Student: The target is a bacterial oxidized purine nucleoside triphosphate hydrolase: MSRAARDTCLCFTLDAAGGRVLLIKKKRGMGAGKWNGPGGKLEPGESAAAAAGRETREETGVTPVAPRYAGLLEFRFAEGSACWDNLCRVYRADAHEGSLGPENDECAPGWVSVAEIPYDAMWEDDRSWLPLLLDGRPFHRVYRFGAGDALLGELIRDPVTHDGLPAAD

The starting minibinder is: MGTQVDPNGRYSLPVTTKVAGLTLIVRAFAKRDPETGEIDRSVELEVFIEKAREPLPPLTPEQAADVLDVIQFAIEEVVDDVER

The predicted pose of the binder on its target:
Amino acid sequence: MSRAARDTCLCFTLDAAGGRVLLIKKKRGMGAGKWNGPGGKLEPGESAAAAAGRETREETGVTPVAPRYAGLLEFRFAEGSACWDNLCRVYRADAHEGSLGPENDECAPGWVSVAEIPYDAMWEDDRSWLPLLLDGRPFHRVYRFGAGDALLGELIRDPVTHDGLPAAD
Amino acid sequence: MGTQVDPNGRYSLPVTTKVAGLTLIVRAFAKRDPETGEIDRSVELEVFIEKAREPLPPLTPEQAADVLDVIQFAIEEVVDDVER
């Protein structure tokens, strides 16, 4: 019944002193034109945590330090969508190494004030769970998307503590 | 959170959707046969409007199709969840 989902990751690196979060504006692929956290598909044999670090470094030049498993997102897309179902492990880091790299063909990275996160230019579900991540609260959400990337439904499976999240790998 | 088991042994997973400016809550209930362990394929549905003060307005065909999509999503998720 359910389709096989791809394994993906997201990583939100916080600038502890500045009240900012590292985001990217996607230029290509799923979600092109939207702001998002750094992330992408896991490589064969790669852990979700390793993918979160790798994708952040590749897309932004910044290396998250000790990213912690923050939540799980499951995305279901309509038949015929250009988007694919995925099981996304979301990480948060409160420290980083390196400096913000230049804009490239895939994305434009930037530090964004947490008070000014551009939710209207992000996937519609982000406003429901990203605040939980910023508050250090665990989440597990399942989202149904329809035609034109419209968010149709939300199923909340949030655990009480991070230990209640399904295993990252 | 997650799957809820009510006093009658039913499993439910509430799904919310927004349509015509209103929030609908869809609860699909599934049940495991205690003797065979099989999922009872008859699923009970509750659909209601959160904070409703007026009836649901007429839906466009596209909005109605979206509601049907969400109902099917809720059914599939509860059945998958009880099967683990």

All structures and binding effects here come from computation rather than measurement.

Predict the consequence of the binder substitutions Met1Ala, Asp69Tyr and Phe73His for target engagement.

Tutor: Probably far weaker engagement, with no reliable binding arrangement. In the starting binder, loop residue Met1 rests against target Arg157 and Asp158. On the helix, Asp69 forms a salt bridge with target Arg144, and Phe73 packs against target Val142 and Arg144. Losing both charge pairing and nonpolar surface could explain it, but no single substitution can be blamed.

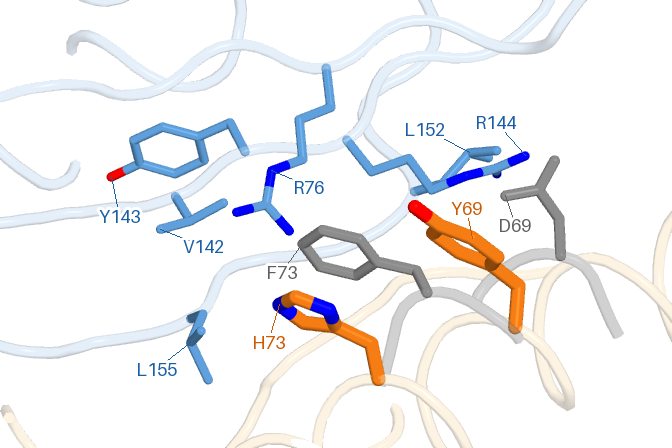
Phe73His and Asp69Tyr near target Val142, Arg144 and Leu152, with old side chains gray, new ones orange and target residues blue. Dashes in these pictures mark polar contacts in a single prediction; the text goes by what most predictions agree on, which may be fewer bonds.

Student: Does Glu77Leu strengthen the binder's hold on the target?

Tutor: No, predicted binding gets much weaker, and the pose becomes uncertain. Glu77, on the helix, pairs with target Arg76 and lies against target Leu155. Leucine can pack but cannot form that salt bridge, which suggests the charge matters.

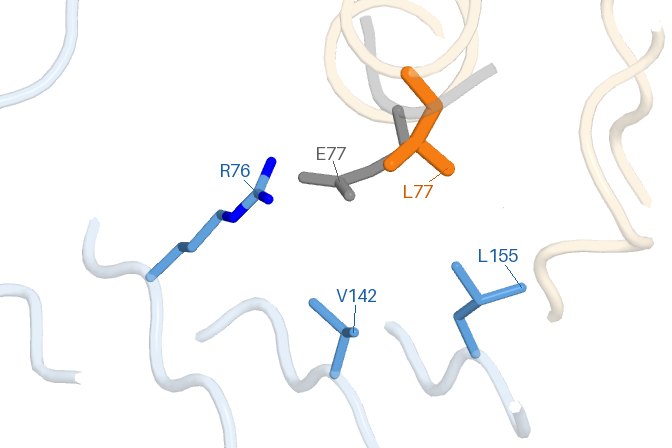
Glu77Leu with target Arg76, Val142 and Leu155.

Student: Can you tell me how binding shifts, if at all, with Leu13Ile?

Tutor: It shifts upward in the prediction. Both side chains pack against target Leu155 from the binder's second strand. Elsewhere, binder Met1 leaves target Asp158, while target Arg157 gains a hydrogen bond from Thr3 and a salt bridge from Glu77, so the benefit may be indirect. This candidate becomes the working design.

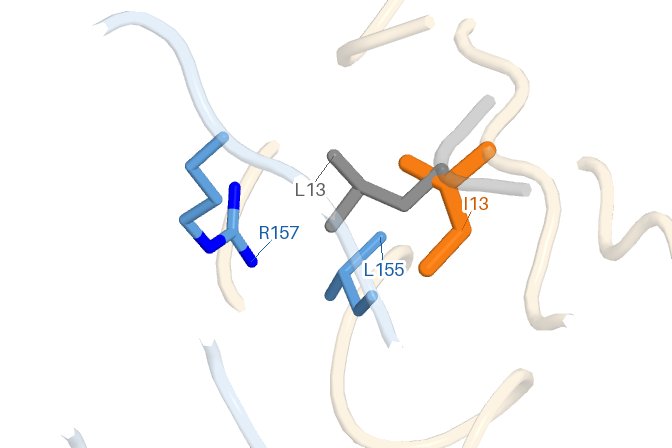
Leu13Ile with target Leu155 and Arg157.

Student: Is binding enhanced by Gln63Asp?

Tutor: No, it is predicted to be essentially unaltered. Neither residue makes lasting contact with the target from this helix position, so the new charge presumably has no partner. The working design keeps Gln63.

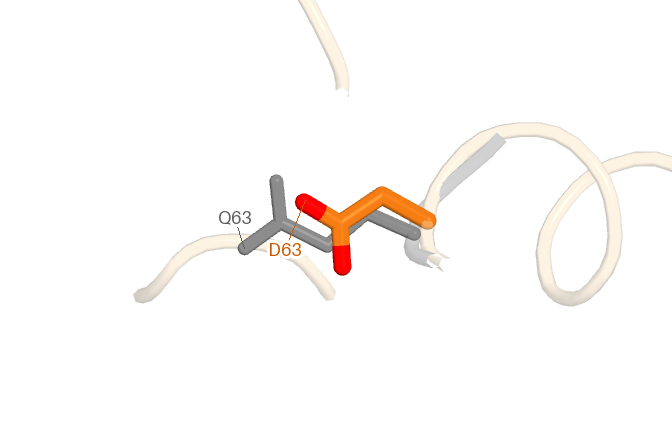
Gln63Asp, with no target residue near enough to show.

Student: What do you predict for engagement with Thr3Tyr, Thr16Ile and Phe73Met?

Tutor: Probably much weaker engagement, without a dependable pose. The substitutions hit Thr3's hydrogen bond to target Arg157, Phe73's packing, and Thr16, which bonds backbone to backbone with target Glu154. Isoleucine could in principle keep that backbone bond, and the individual effects cannot be separated.

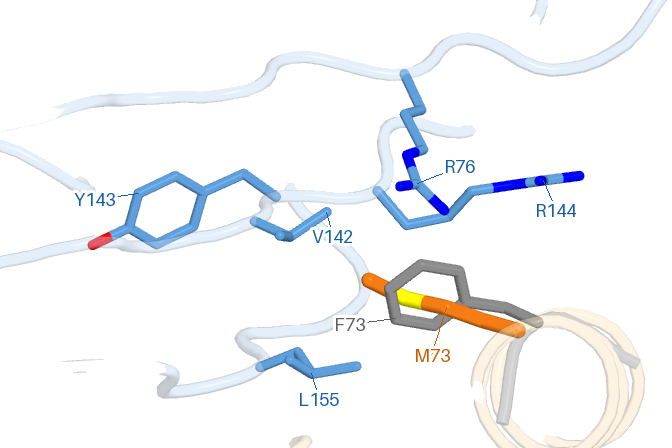
Phe73Met with target Arg76, Val142, Arg144 and Leu155.

Student: Does Val70Pro strengthen the hold?

Tutor: No, modelled binding gets far weaker, and no convincing complex emerges. Val70 packs against target Leu152. Proline lacks the backbone hydrogen that a helix needs, so it probably distorts the segment that also carries binder Asp69 and Phe73.

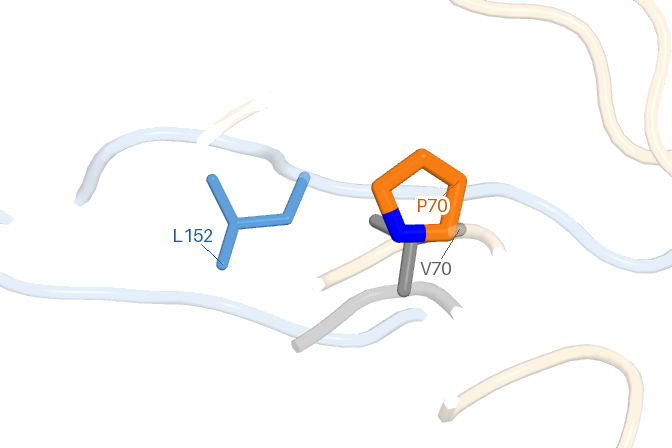
Val70Pro beside target Leu152.

Student: How does binding shift, if at all, with Asp69Gly?

Tutor: The prediction shifts sharply downward, leaving the binder's placement unclear. Glycine has no side chain to pair with target Arg144 or lean on target Leu152, and its flexibility may loosen the helix too. This substitution stands alone, so position 69 itself appears important.

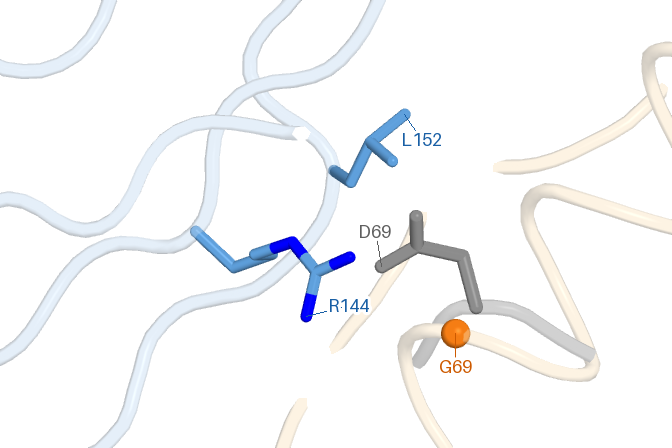
Asp69Gly with target Arg144 and Leu152.

Student: Do Ile13Leu, Glu77Gln and Arg84Ala together enhance binding?

Tutor: No, predicted binding is diminished. Leu13 packs against target Leu155 and Arg157, and Ala84 removes a positive charge near that arginine from the binder's tail. Gln77 still touches target Leu155 but loses the salt bridges to target Arg76 and Arg157. That loss plausibly contributes, though it is not isolated here.

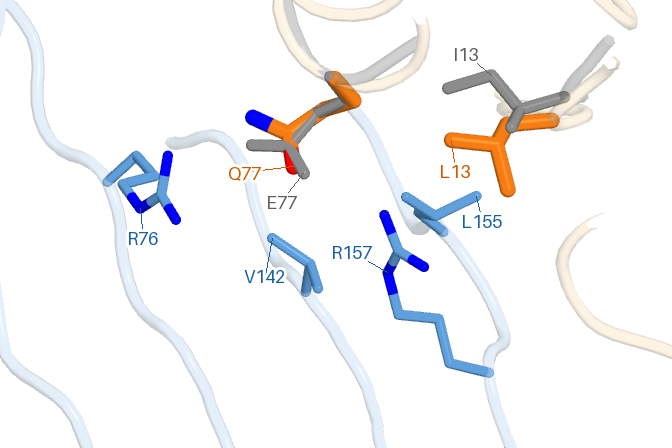
Glu77Gln and Ile13Leu with target Arg76, Leu155 and Arg157.

Student: Predict the consequence of Met1Ala, Phe73Met and Glu77Leu.

Tutor: Probably weaker engagement. Position 1 hardly reaches the target either way. Met73 spreads across target Arg76, Val142, Arg144 and Leu155, while Leu77 packs against target Val142 and Leu155. Binder Lys18 gains a backbone bond to target Leu152, but Glu77's salt bridges and Thr3's hydrogen bond disappear. A pose survives this time despite Leu77, yet the added packing apparently cannot cover the losses.

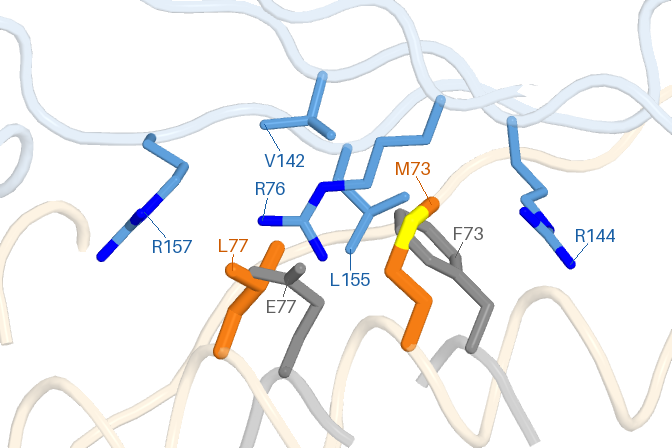
Phe73Met and Glu77Leu with target Arg76, Val142, Arg144 and Leu155.

Student: Do Ile13Leu, Pro14Ala and Pro58Arg strengthen the hold?

Tutor: Yes, they strengthen predicted binding, and all three enter the working design. The contacts offer little explanation: position 13 still packs against target Leu155, position 14 still grazes target Glu154 and Leu155, and loop position 58 has no stable partner. Replacing proline may let the binder's strand adopt a more regular shape, but that is conjecture.

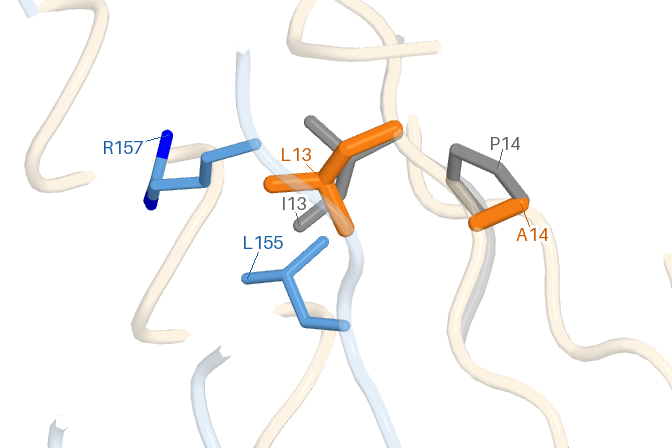
Ile13Leu and Pro14Ala with target Leu155 and Arg157.

Student: Which way, if any, does binding shift with Met1Arg, Ala14Lys and Phe73Leu?

Tutor: Steeply downward, by the prediction. Positions 1 and 14 only skim the target before and after. The clearest change is at 73, where leucine loses the packing against target Val142 and merely brushes target Arg76 and Arg144. A smaller, branched side chain may fail to cover this patch, although the other substitutions could share the blame.

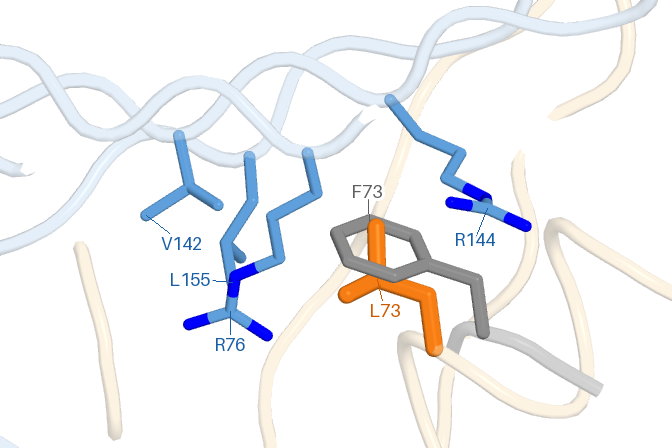
Phe73Leu with target Arg76, Val142, Arg144 and Leu155.

Student: Is binding enhanced by Leu13Arg, Phe73Val and Glu77Asp?

Tutor: No, it is predicted to be greatly diminished, with no trustworthy pose. Arginine puts a charge where Leu13 meets the nonpolar target Leu155, and valine offers much less surface than Phe73. Aspartate keeps Glu77's charge but may be too short to reach target Arg76 and Arg157. Any of these could contribute.

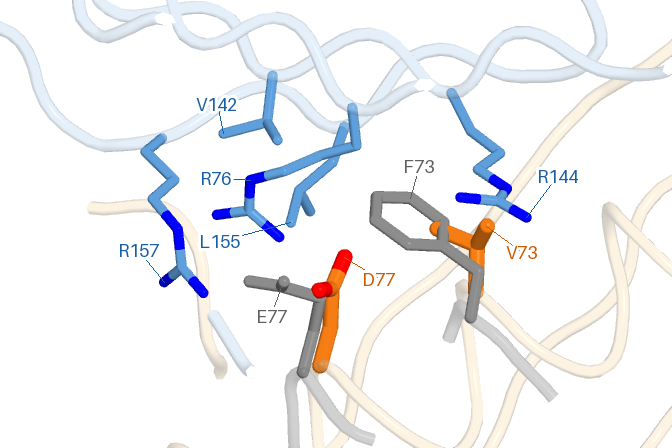
Phe73Val and Glu77Asp, overlaid on the earlier design's pose, with target Arg76, Val142, Arg144 and Arg157.

Student: What should Met1Thr, Gln4Arg and Asp66Asn do to engagement?

Tutor: Probably strengthen it. Arg4, in the binder's first strand, forms a salt bridge with target Asp158, where glutamine had no steady partner. Thr1 remains peripheral, Asn66 packs against target Leu152 as aspartate did, and Phe73 now also reaches target Leu155. The new charge pair is a tempting explanation, but credit belongs to the set, which joins the working design.

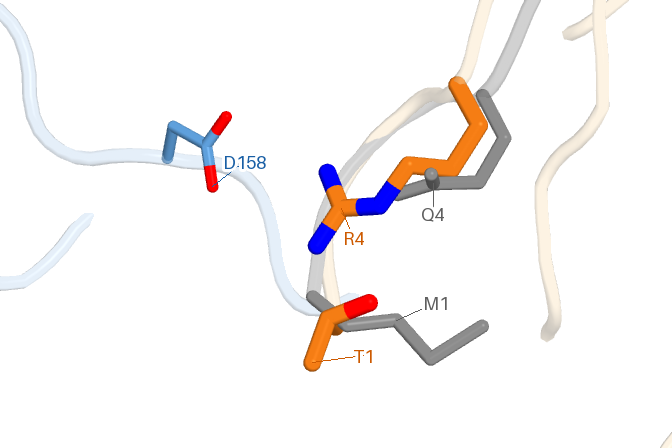
Met1Thr and Gln4Arg near target Asp158.

Student: Do Thr1Met, Thr17Met and Arg32Lys strengthen the hold?

Tutor: No, predicted binding stays roughly where it was. Met1 gains packing against target Ile156, while Met17 gives up threonine's hydrogen bond to the backbone of target Leu152. Loop position 32 remains unengaged. Arg4's salt bridge and Phe73's contact with target Leu155 also lapse, so these interactions may be modest or offset by the gain. The working design is unchanged.

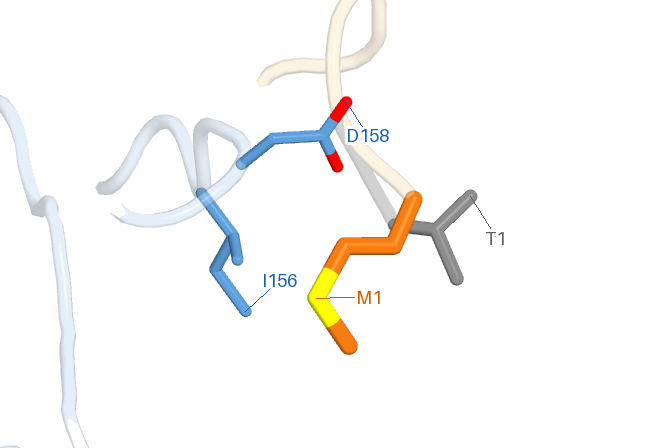
Thr1Met with target Ile156 and Asp158.

Student: How does binding shift, if at all, with Lys18Ala, Phe73Ala and Asp81Tyr?

Tutor: It shifts far downward in the model, and no clear pose remains. Lys18 only grazes target Leu152, but Phe73 by now covers target Arg76, Val142, Arg144 and Leu155, and Asp81 pairs with target Arg157 from the helix. Removing the ring and the charge probably costs most, though their shares are unknown.

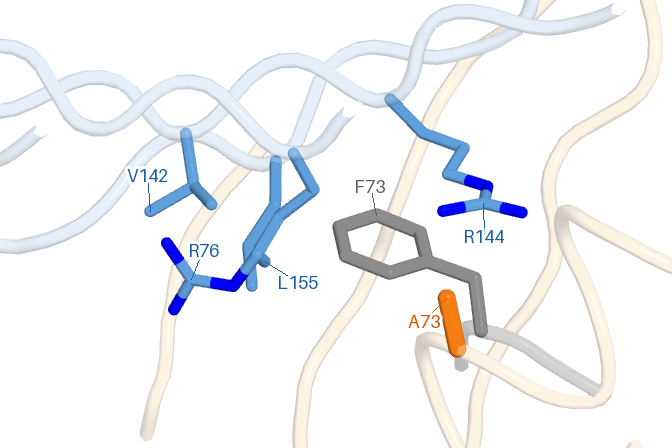
Phe73Ala, overlaid on the earlier design's pose, with target Arg76, Val142, Arg144 and Leu155.

Student: Is binding enhanced by Val15Ile?

Tutor: No, predicted binding is greatly diminished. Val15, in the second strand, fits against target Gly153 and Leu155, whereas isoleucine keeps only the Leu155 contact. Binder Thr16 loses its backbone bond to target Glu154, and Thr3 and Arg4 lose their links to target Arg157 and Asp158. The extra methylene group seems to wedge the strands apart.

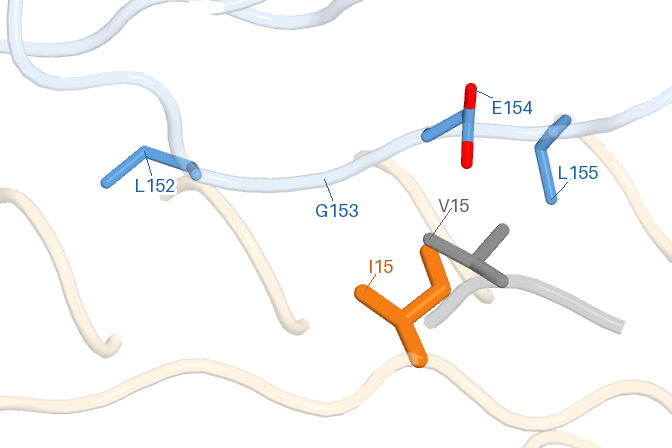
Val15Ile with target Leu152, Gly153, Glu154 and Leu155.

Student: Which design comes out best overall?

Tutor: The working design, carrying Met1Thr, Gln4Arg, Pro14Ala, Pro58Arg and Asp66Asn, with leucine restored at 13. It is predicted to bind far better than the starting binder, through a confidently modelled interface: TGTRVDPNGRYSLAVTTKVAGLTLIVRAFAKRDPETGEIDRSVELEVFIEKAREPLPRLTPEQAANVLDVIQFAIEEVVDDVER

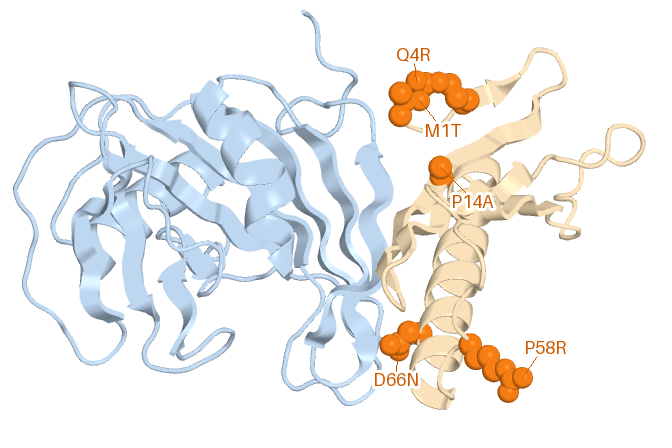
The final complex, with the target pale blue, the binder pale orange and side chains that differ from the start as orange spheres.

Student: What does this target want from a binder?

Tutor: The predictions favor a strand and a helix gripping the target strand around Leu152 to Arg157. The binder's strand supplies a backbone bond through Thr16, leucine or isoleucine at 13, and compact valine at 15. Its helix supplies Val70 against target Leu152 and the broad ring of Phe73 over target Val142 and Arg144. Every candidate replacing that ring fares worse in the predictions, although each has other substitutions too.

Around this packing, the models favor acids facing the target's arginines: Asp69 for Arg144, Glu77 for Arg76 and Arg157, and, less directly tested, Asp81 for Arg157. Binder Glu76 also pairs with target Arg3 in the final model. The bonds from binder Arg4 and Thr17 look more negotiable. The predictions argue against extra bulk at 15, proline or glycine in the contacting helix, shrinking Phe73, and neutralizing Asp69 or Glu77.